# Substitutions in a nanobody against a Streptomyces primase/polymerase domain protein

A lone histidine sits on a strand of the site considered here, among helices and proline-bearing loops. The target is a DNA primase/polymerase bifunctional N-terminal domain-containing protein from Streptomyces, possibly just one domain of it.

Target sequence: MSPVPLAAARSADGSDWVPHHGTHRVTKVGVWWDIVRVSGELGIAALQALRQRTECPIGPVAADPDGFGGPRLYFFVPPGTADHWDVFGTTALGPAFYVVVPDAACVQPPGPHWAVSPDAGRILTCPRALREAVKAAMRFP

The binder is a 113-residue nanobody with three binding loops, CDR1 to CDR3.

Starting sequence: DVQLQASGGGSVQAGGSLRLSCVASQNLSSFFMFGWYRQVPGSQRERVALIAGDYTKYAGSVEGRFTISRDNAKNSIYLQMNNLKPEDSAVYYCRAINRYSYWGQGTQVTVSS

Co-folded model of the target and the binder:
Amino acid sequence: MSPVPLAAARSADGSDWVPHHGTHRVTKVGVWWDIVRVSGELGIAALQALRQRTECPIGPVAADPDGFGGPRLYFFVPPGTADHWDVFGTTALGPAFYVVVPDAACVQPPGPHWAVSPDAGRILTCPRALREAVKAAMRFP
Amino acid sequence: DVQLQASGGGSVQAGGSLRLSCVASQNLSSFFMFGWYRQVPGSQRERVALIAGDYTKYAGSVEGRFTISRDNAKNSIYLQMNNLKPEDSAVYYCRAINRYSYWGQGTQVTVSS
């Protein structure tokens, strides 16, 4: 009975961090990107604020409707962002953490899914733009 | 295309109850979270209640009096409003959110003293 080497084989084989085979993948933060985790309410408002900015591309955003303490959005940002992130009420995750990366086909609930899918551009959200978007969203009651 | 149809508003005396309904044109499982909001003319729309999975959250002014719920079989989200007060008078809007935000057309609630 051979083991299913999904996580190990995918780590060993790939430079691609997006799973495509129908299962989500637990992935180490800090290799491809860092994460800024935001509450679902604030995260949606921040995403709207980012969409209104024409000068900055928007990187992948994962959503988890079932997070402990409420729904969460996960913004994918350049590695190293967590070292200098200082926005109160949000959490930056760096290399000490692992996160669930949704399968590419999961673009709606239930469970973890993409609010903004990673695509061929491999663009990540600029930390300065995200900081400004989150702060703008916090001023919205 | 997503459409939300809100209903159940009306006039009621203070202390009364109303139940608002919001029917979605798509399966509720396709949305990340839902909410009820209200607006008095000339003011910003304010959040009244949210639901996502088992998580609920309420504005402090309505906590203990209002209950948000969902029925996936009927593609419906509800707001049960008890012990209504004149300050609860507003147009109430439902909201459904996936990677986009969708709003219902609103339903008027009027609470008289």
């Amino acid at each position: 009975m051979s083991p299913v080497p999904l996580a190990a084989a995918r780590s060993a084989d790939g430079s691609d961090w997006v799973p495509h085979h129908g299962t989500h993948r637990v992935t180490k933060v800090g290799v491809w990107w860092d994460i800024v985790r935001v509450s679902g309410e604030l995260g949606i408002a921040a995403l709207q604020a980012l969409r209104q900015r024409t000068e900055c591309p928007i990187g992948p955003v994962a959503a988890d409707p079932d997070g402990f303490g409420g729904p969460r959005l996960y913004f994918f940002v350049p590695p190293g962002t967590a070292d200098h992130w200082d926005v109160f009420g949000t959490t930056a995750l760096g290399p000490a953490f692992y996160v669930v990366v949704p399968d590419a086909a999961c673009v709606q609930p239930p469970g973890p899914h993409w609010a903004v899918s990673p695509d061929a551009g491999r663009i990540l959200t600029c930390p300065r733009a995200l900081r400004e978007a989150v702060k703008a969203a916090m001023r919205f009651p | 295309d997503v459409q939300l149809q809100a209903s159940g508003g009306g006039s009621v005396q203070a202390g009364g109850s109303l139940r608002l309904s919001c029917v979605a044109s798509q399966n509720l499982s396709s949305f990340f979270m839902f909410g009820w909001y209200r607006q008095v003319p000339g003011s910003q729309r304010e959040r009244v209640a949210l639901i996502a999975g088992d998580y609920t959250k309420y504005a402090g002014s309505v906590e203990g009096r209002f209950t948000i719920s969902r029925d996936n079989a009927k593609n419906s989200i509800y707001l049960q409003m008890n012990n209504l007060k004149p300050e609860d008078s507003a147009v109430y809007y439902c909201r459904a959110i996936n990677r986009y935000s969708y709003w219902g057309q609103g339903t008027q609630v009027t609470v008289s003293s």

All structures and binding outcomes here are computed predictions, and none comes from an experiment. Residues are numbered sequentially along each chain, not by an antibody scheme. Each variant is built on the running best, initially the starting design, which has no reliable placement on the target.

## Variant 1

What do S30W in CDR1 and L50Y in CDR2 do to the starting design?

Result: Predicted binding is weaker. Both substitutions add aromatic bulk, but neither design is placed reliably, so contacts cannot explain the loss.

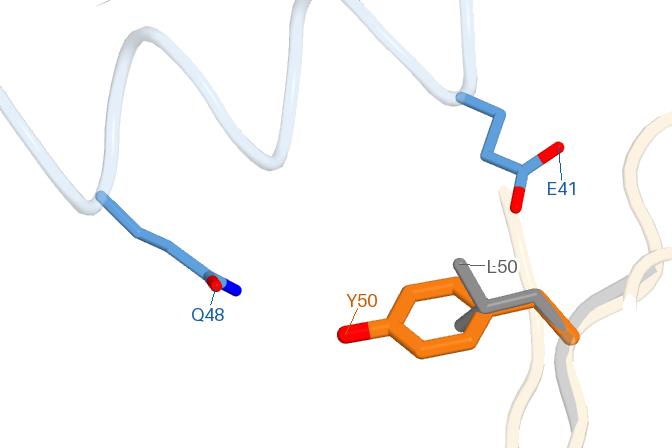
L50Y near target Glu41 and Gln48, with the old binder laid onto the new pose (old side chain gray, new one orange, target residues blue). Each close-up shows one of several predicted models, with close polar atoms joined by dashes; some don't hold up in repeat predictions, and the text doesn't count them.

## Variant 2

How does the nanobody fare with S30K and F32Y, both in CDR1?

Result: The pair weakens predicted binding. It adds a positive charge and a ring hydroxyl, whose partners are unknown because the placement remains uncertain. The starting design is kept.

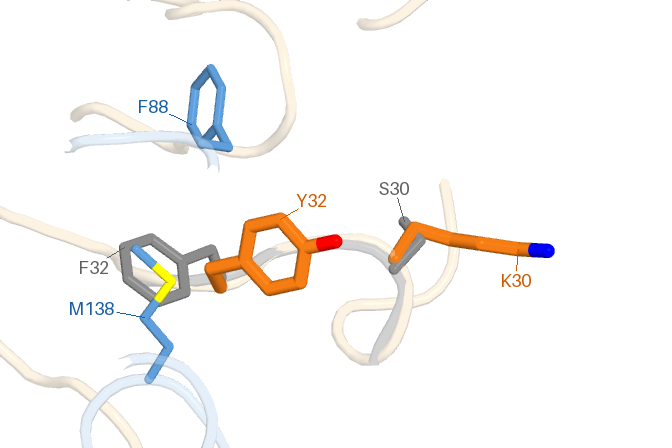
F32Y and S30K with target Phe88 and Met138, the old binder laid onto the new pose.

## Variant 3

What follows when D54S removes a negative charge from CDR2?

Result: Predicted binding is stronger, and this variant becomes the running best. The nanobody now has a credible position, with its Ser54 grazing target Asp66. An aspartate there would plausibly repel that acidic loop residue, whereas serine is small and neutral.

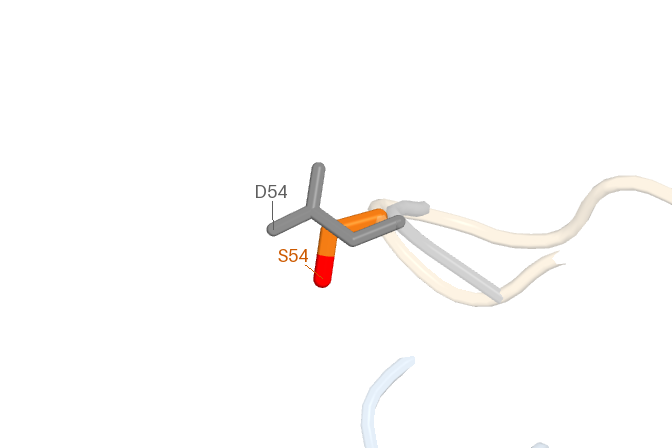
D54S, with no target residue close enough to be drawn.

## Variant 4

Y55T in CDR2 and R99S in CDR3 both shorten a side chain. What is the effect?

Result: Predicted binding is much stronger, and both substitutions are carried forward. Binder Tyr55 lies against target Gly69, Gly70 and Pro71, while Thr55 keeps only Pro71. Binder Ser99 retains the backbone hydrogen bond that Arg99 makes to target Arg51, adds a side-chain bond to it, and rests against target Ala115.

Elsewhere, binder Met33 settles against target Gly40 and Pro71, and the backbone of binder Ser54 bonds to target Asp66. Removing a positive charge beside the target's arginine probably helps, but neither substitution can be credited alone.

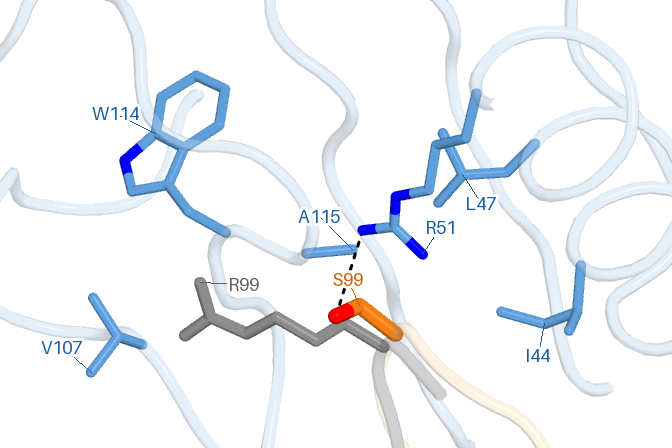
R99S among target Ile44, Leu47, Arg51 and Ala115.

## Variant 5

What happens when G53T puts a branched side chain into CDR2?

Result: Much weaker binding is predicted. Binder Gly53 only brushes target Pro65 and Asp66, and Thr53 gains a hydrogen bond to Asp66, so the contacts do not explain the drop. The loop may need glycine's small size or backbone freedom.

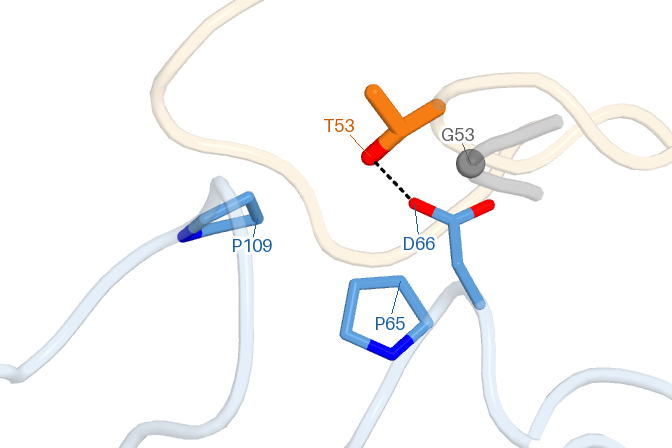
G53T beside target Pro65, Asp66 and Pro109.

## Variant 6

How do two hydrophobic substitutions, S54I in CDR2 and N98L in CDR3, compare with the running best?

Result: Predicted binding is weaker. Binder Ile54 keeps the backbone hydrogen bond to target Asp66 but cannot make serine's side-chain bond. Binder residue 98 merely skims target Ile44 in either form.

Binder Leu50 gains packing on target Pro71, while binder Thr55 trades that contact for hydrogen bonds to Asp66. Binder Ser99 loses its side-chain bond to target Arg51 and its contact with target Ala115. The lost serine bonds may outweigh the gains, though either substitution could be responsible.

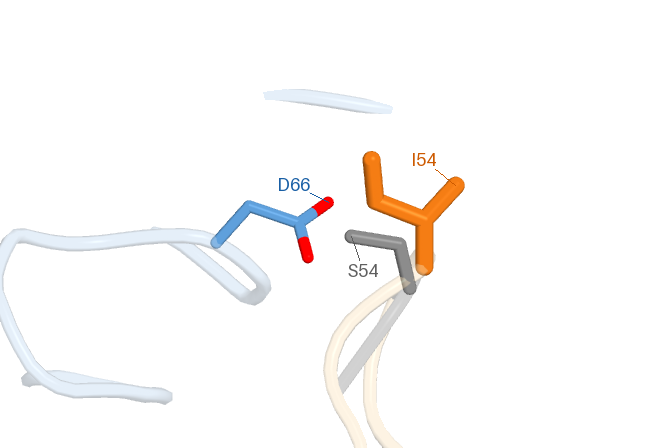
S54I next to target Asp66.

## Variant 7

What comes of combining G53N in CDR2 with S99V in CDR3?

Result: The variant is predicted to bind far more weakly, and its position on the target becomes uncertain. Valine lacks the hydroxyl that binder Ser99 offers target Arg51, and asparagine replaces the glycine beside target Pro65 and Asp66. Either change could account for the loss.

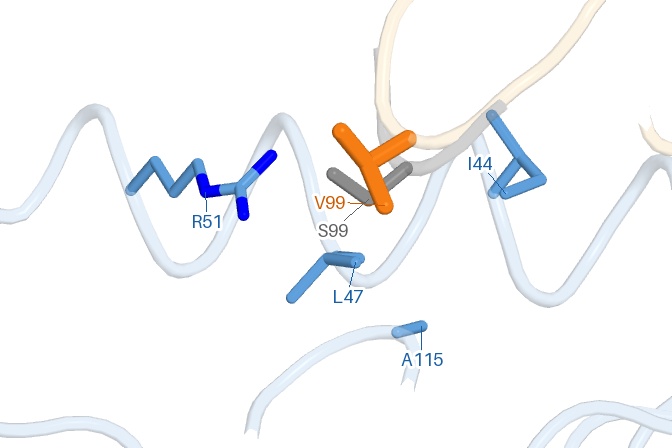
S99V with target Ile44, Leu47, Arg51 and Ala115.

## Variant 8

Which way do L50F in CDR2 and I97R in CDR3 move the prediction?

Result: Predicted binding is much weaker, with no dependable pose. In the running best, binder Leu50 lightly touches target Glu41 and Pro71, and binder Ile97 leans on target Ile44. A long, charged arginine may suit that hydrophobic helix residue poorly, and phenylalanine may crowd its neighbors.

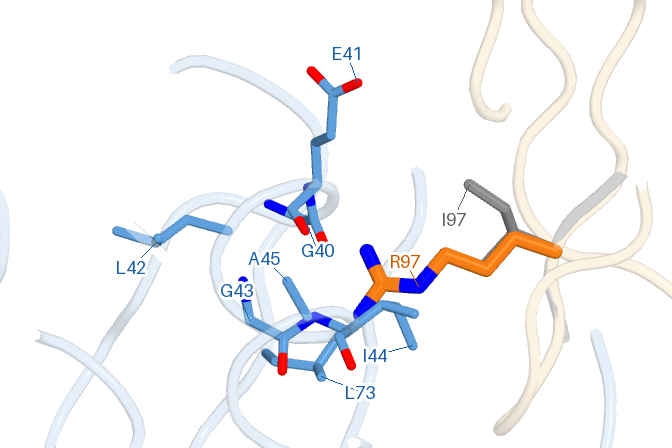
I97R near target Gly40, Glu41, Ile44 and Leu73, with the variant laid onto the earlier design's pose.

## Variant 9

What does F32L, an aromatic-to-aliphatic substitution in CDR1, do on its own?

Result: It greatly weakens predicted binding. Binder Phe32 nestles among target Gly40, Ile44, Ala63, Asp64, Pro65, Pro71, Leu73 and His113, the site's histidine. Leucine reaches only Ile44, Pro65 and Pro71.

Binder Met33 picks up target Ile44, but hydrogen bonds vanish between binder Tyr37 and target Glu41 and between binder Ser54 and target Asp66. The ring appears to fill a pocket and hold the surrounding interface in register.

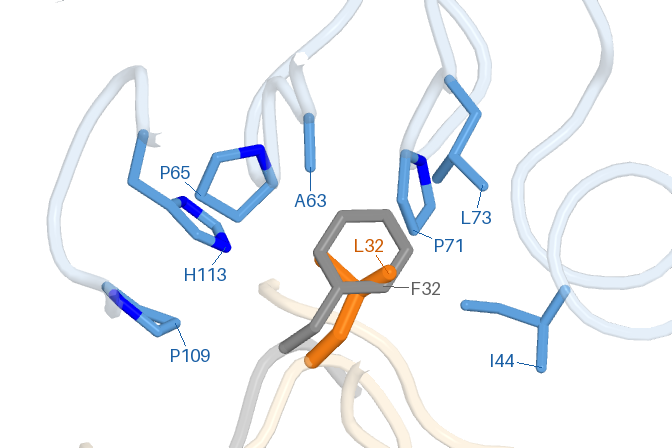
F32L among target Ile44, Ala63, Pro65, Pro71, Leu73 and His113.

## Variant 10

K57S removes a positive charge from CDR2, and R95E reverses one in CDR3. How does the design respond?

Result: Predicted binding becomes far weaker, and no trustworthy placement remains. In the running best, binder Lys57 hydrogen-bonds to the backbone of target Gly69, although it lies near the like-charged target Arg72. Binder Arg95 forms a salt bridge with target Glu41. A glutamate would probably repel Glu41, and serine is likely too short to reach Gly69.

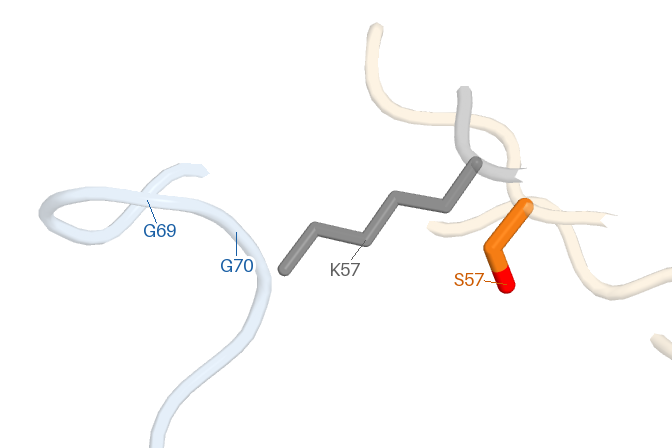
K57S with target Gly69 and Gly70.

## Variant 11

What is the outcome of enlarging two CDR3 serines through S99Y and S101I?

Result: Binding is predicted to be much weaker, and the nanobody cannot be placed with confidence. Binder Ser101 has only a glancing contact with target Gln48, whereas binder Ser99 engages target Arg51 and Ala115. Tyrosine may be too large for the latter spot, though the effects are not separated.

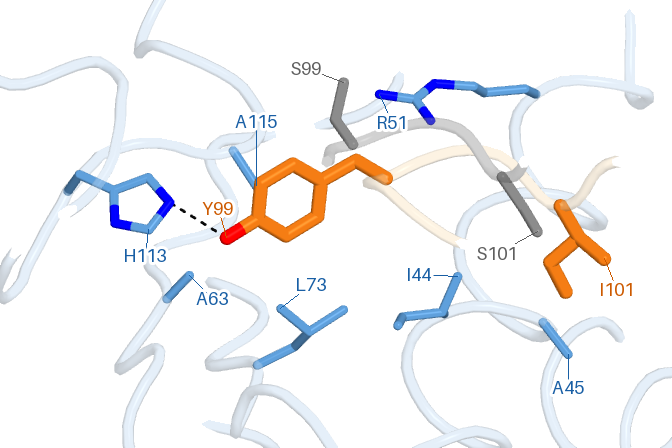
S99Y and S101I with target Ile44, Arg51, His113 and Ala115.

## Variant 12

How does the pairing of G53Y and K57S in CDR2 perform?

Result: Predicted binding is far weaker, again without a reliable pose. Tyrosine adds bulk where the binder passes target Pro65 and Asp66, and the lysine that bonds to target Gly69 is gone. Every replacement of binder Gly53 so far accompanies a large loss, although only G53T isolates the position.

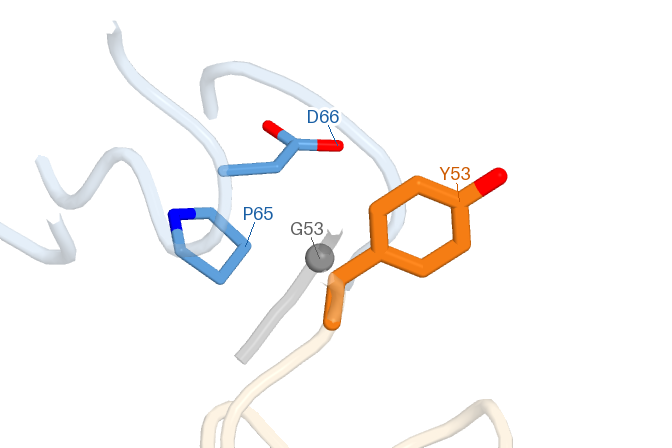
G53Y beside target Pro65 and Asp66.

## Variant 13

What happens with A52S in CDR2 and I97A in CDR3?

Result: Stronger binding is predicted, so both substitutions join the running best. Binder Ser52 keeps alanine's packing against target Pro65 and Pro71 and adds a hydrogen bond to the Pro65 backbone. Binder Ala97 retains only a trace of isoleucine's contact with target Ile44.

Binder Leu50 now rests on target Pro71, while binder Thr55 leaves it to hydrogen-bond with target Asp66 through backbone and side chain. That shift also occurs in variant 6, so it does not ensure a gain. The new serine bond is a plausible contributor, but the smaller residue 97 may matter too.

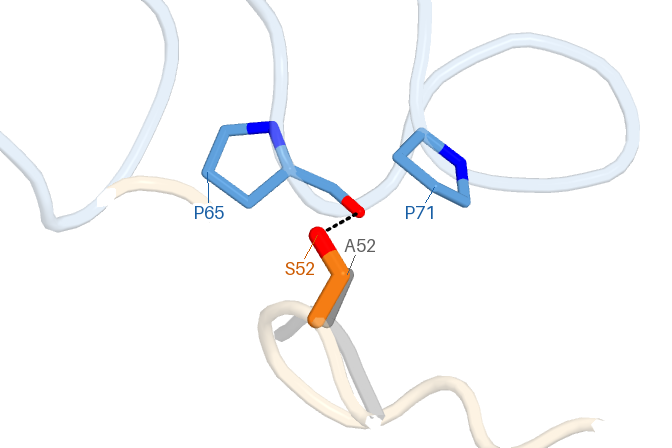
A52S against target Pro65 and Pro71.

## Variant 14

What does the larger ring of F32W do in CDR1?

Result: Predicted binding is much weaker. Binder Trp32 keeps most of phenylalanine's partners, exchanges target Gly40 for Ala115, and hydrogen-bonds to target His113. However, binder Met33 shifts from target Gly40 to Ile44, binder Leu50 leaves target Pro71, and binder Ser52 loses its bond to target Pro65. The extra bulk seems to displace neighboring contacts.

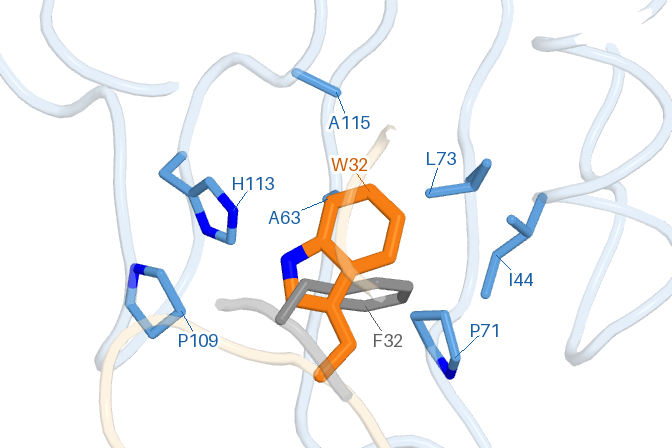
F32W among target Ile44, Ala63, Pro71, Leu73, His113 and Ala115.

## Variant 15

How do S29N and F32Y, both in CDR1, affect the running best?

Result: Together they make predicted binding far weaker. Binder Ser29 skims target Gln108 and Pro109, and Asn29 only the latter. Binder Tyr32 bonds to target His113 and reaches Pro109, but gives up target Gly40, Pro65 and Leu73.

Although binder Met33 gains target Ile44, binder Tyr37 and Ser52 lose their bonds to target Glu41 and Pro65, and binder Leu50 comes off target Pro71. The added hydroxyl may push the ring out of its snug fit.

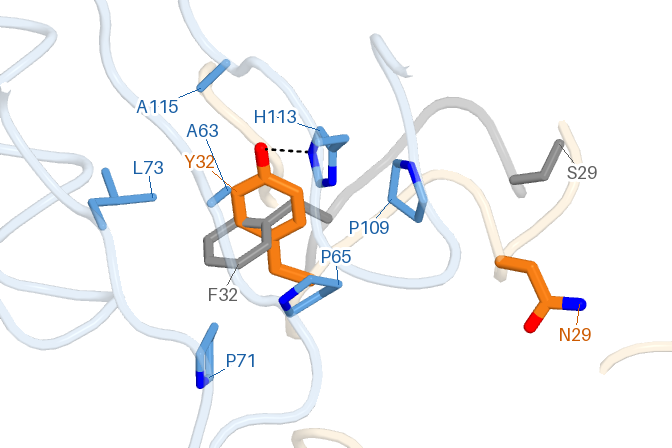
F32Y and S29N with target Pro65, Pro71, Leu73, Pro109 and His113.

## Variant 16

What does S29N do alone?

Result: Predicted binding is essentially unchanged, and the running best stays. Like serine, binder Asn29 only brushes target Gln108 and Pro109, now with Pro110 as well. This tolerance points to F32Y as the likely cause of the loss in variant 15.

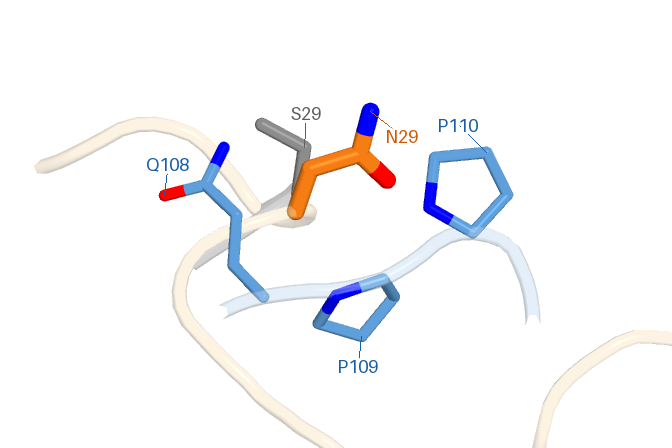
S29N near target Gln108, Pro109 and Pro110.

## The final design and what the target favors

Variant 13 is the best overall, carrying A52S, D54S, Y55T, I97A and R99S. Its predicted binding is much stronger than that of the starting design, and its interface is modelled with confidence.

Final sequence: DVQLQASGGGSVQAGGSLRLSCVASQNLSSFFMFGWYRQVPGSQRERVALISGSTTKYAGSVEGRFTISRDNAKNSIYLQMNNLKPEDSAVYYCRAANSYSYWGQGTQVTVSS

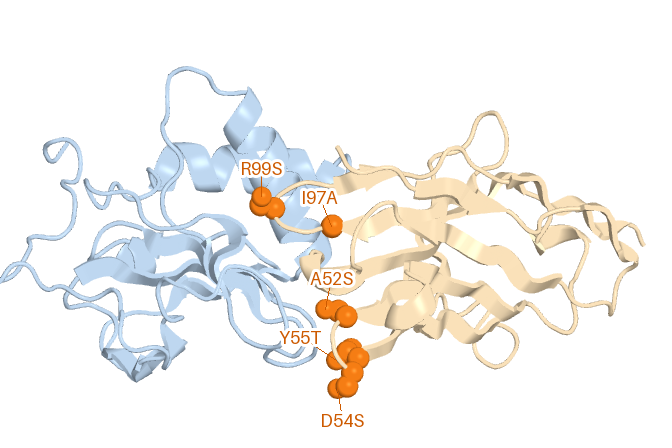
The whole final complex, with the target pale blue, the binder pale orange and side chains that differ from the start as orange spheres.

The predictions favor phenylalanine at binder position 32, in the largely hydrophobic pocket that includes target Ile44, Pro65, Pro71, Leu73 and His113. Nearby, target Glu41 receives packing from binder Met33 and Leu50, a hydrogen bond from framework Tyr37 and a salt bridge from framework Arg47.

Along the target loop from Pro65 to Pro71, they favor small, neutral hydrogen-bonding residues in CDR2: Ser52, Ser54 and Thr55, with glycine kept at 53. Binder Lys57 reaches the backbone of the same loop. In CDR3, a small polar Ser99 bonds to target Arg51, and the aromatic binder Tyr100 lies against that arginine.

The predictions argue against resizing binder Phe32, replacing Gly53 or placing an acid at 54, and an extra hydrogen bond does not rescue changes at 32 or 53. Less certainly, because the evidence comes from paired substitutions, they disfavor glutamate at binder position 95, arginine at 97, loss of Lys57, and bulky or hydrophobic side chains at 54 and 99.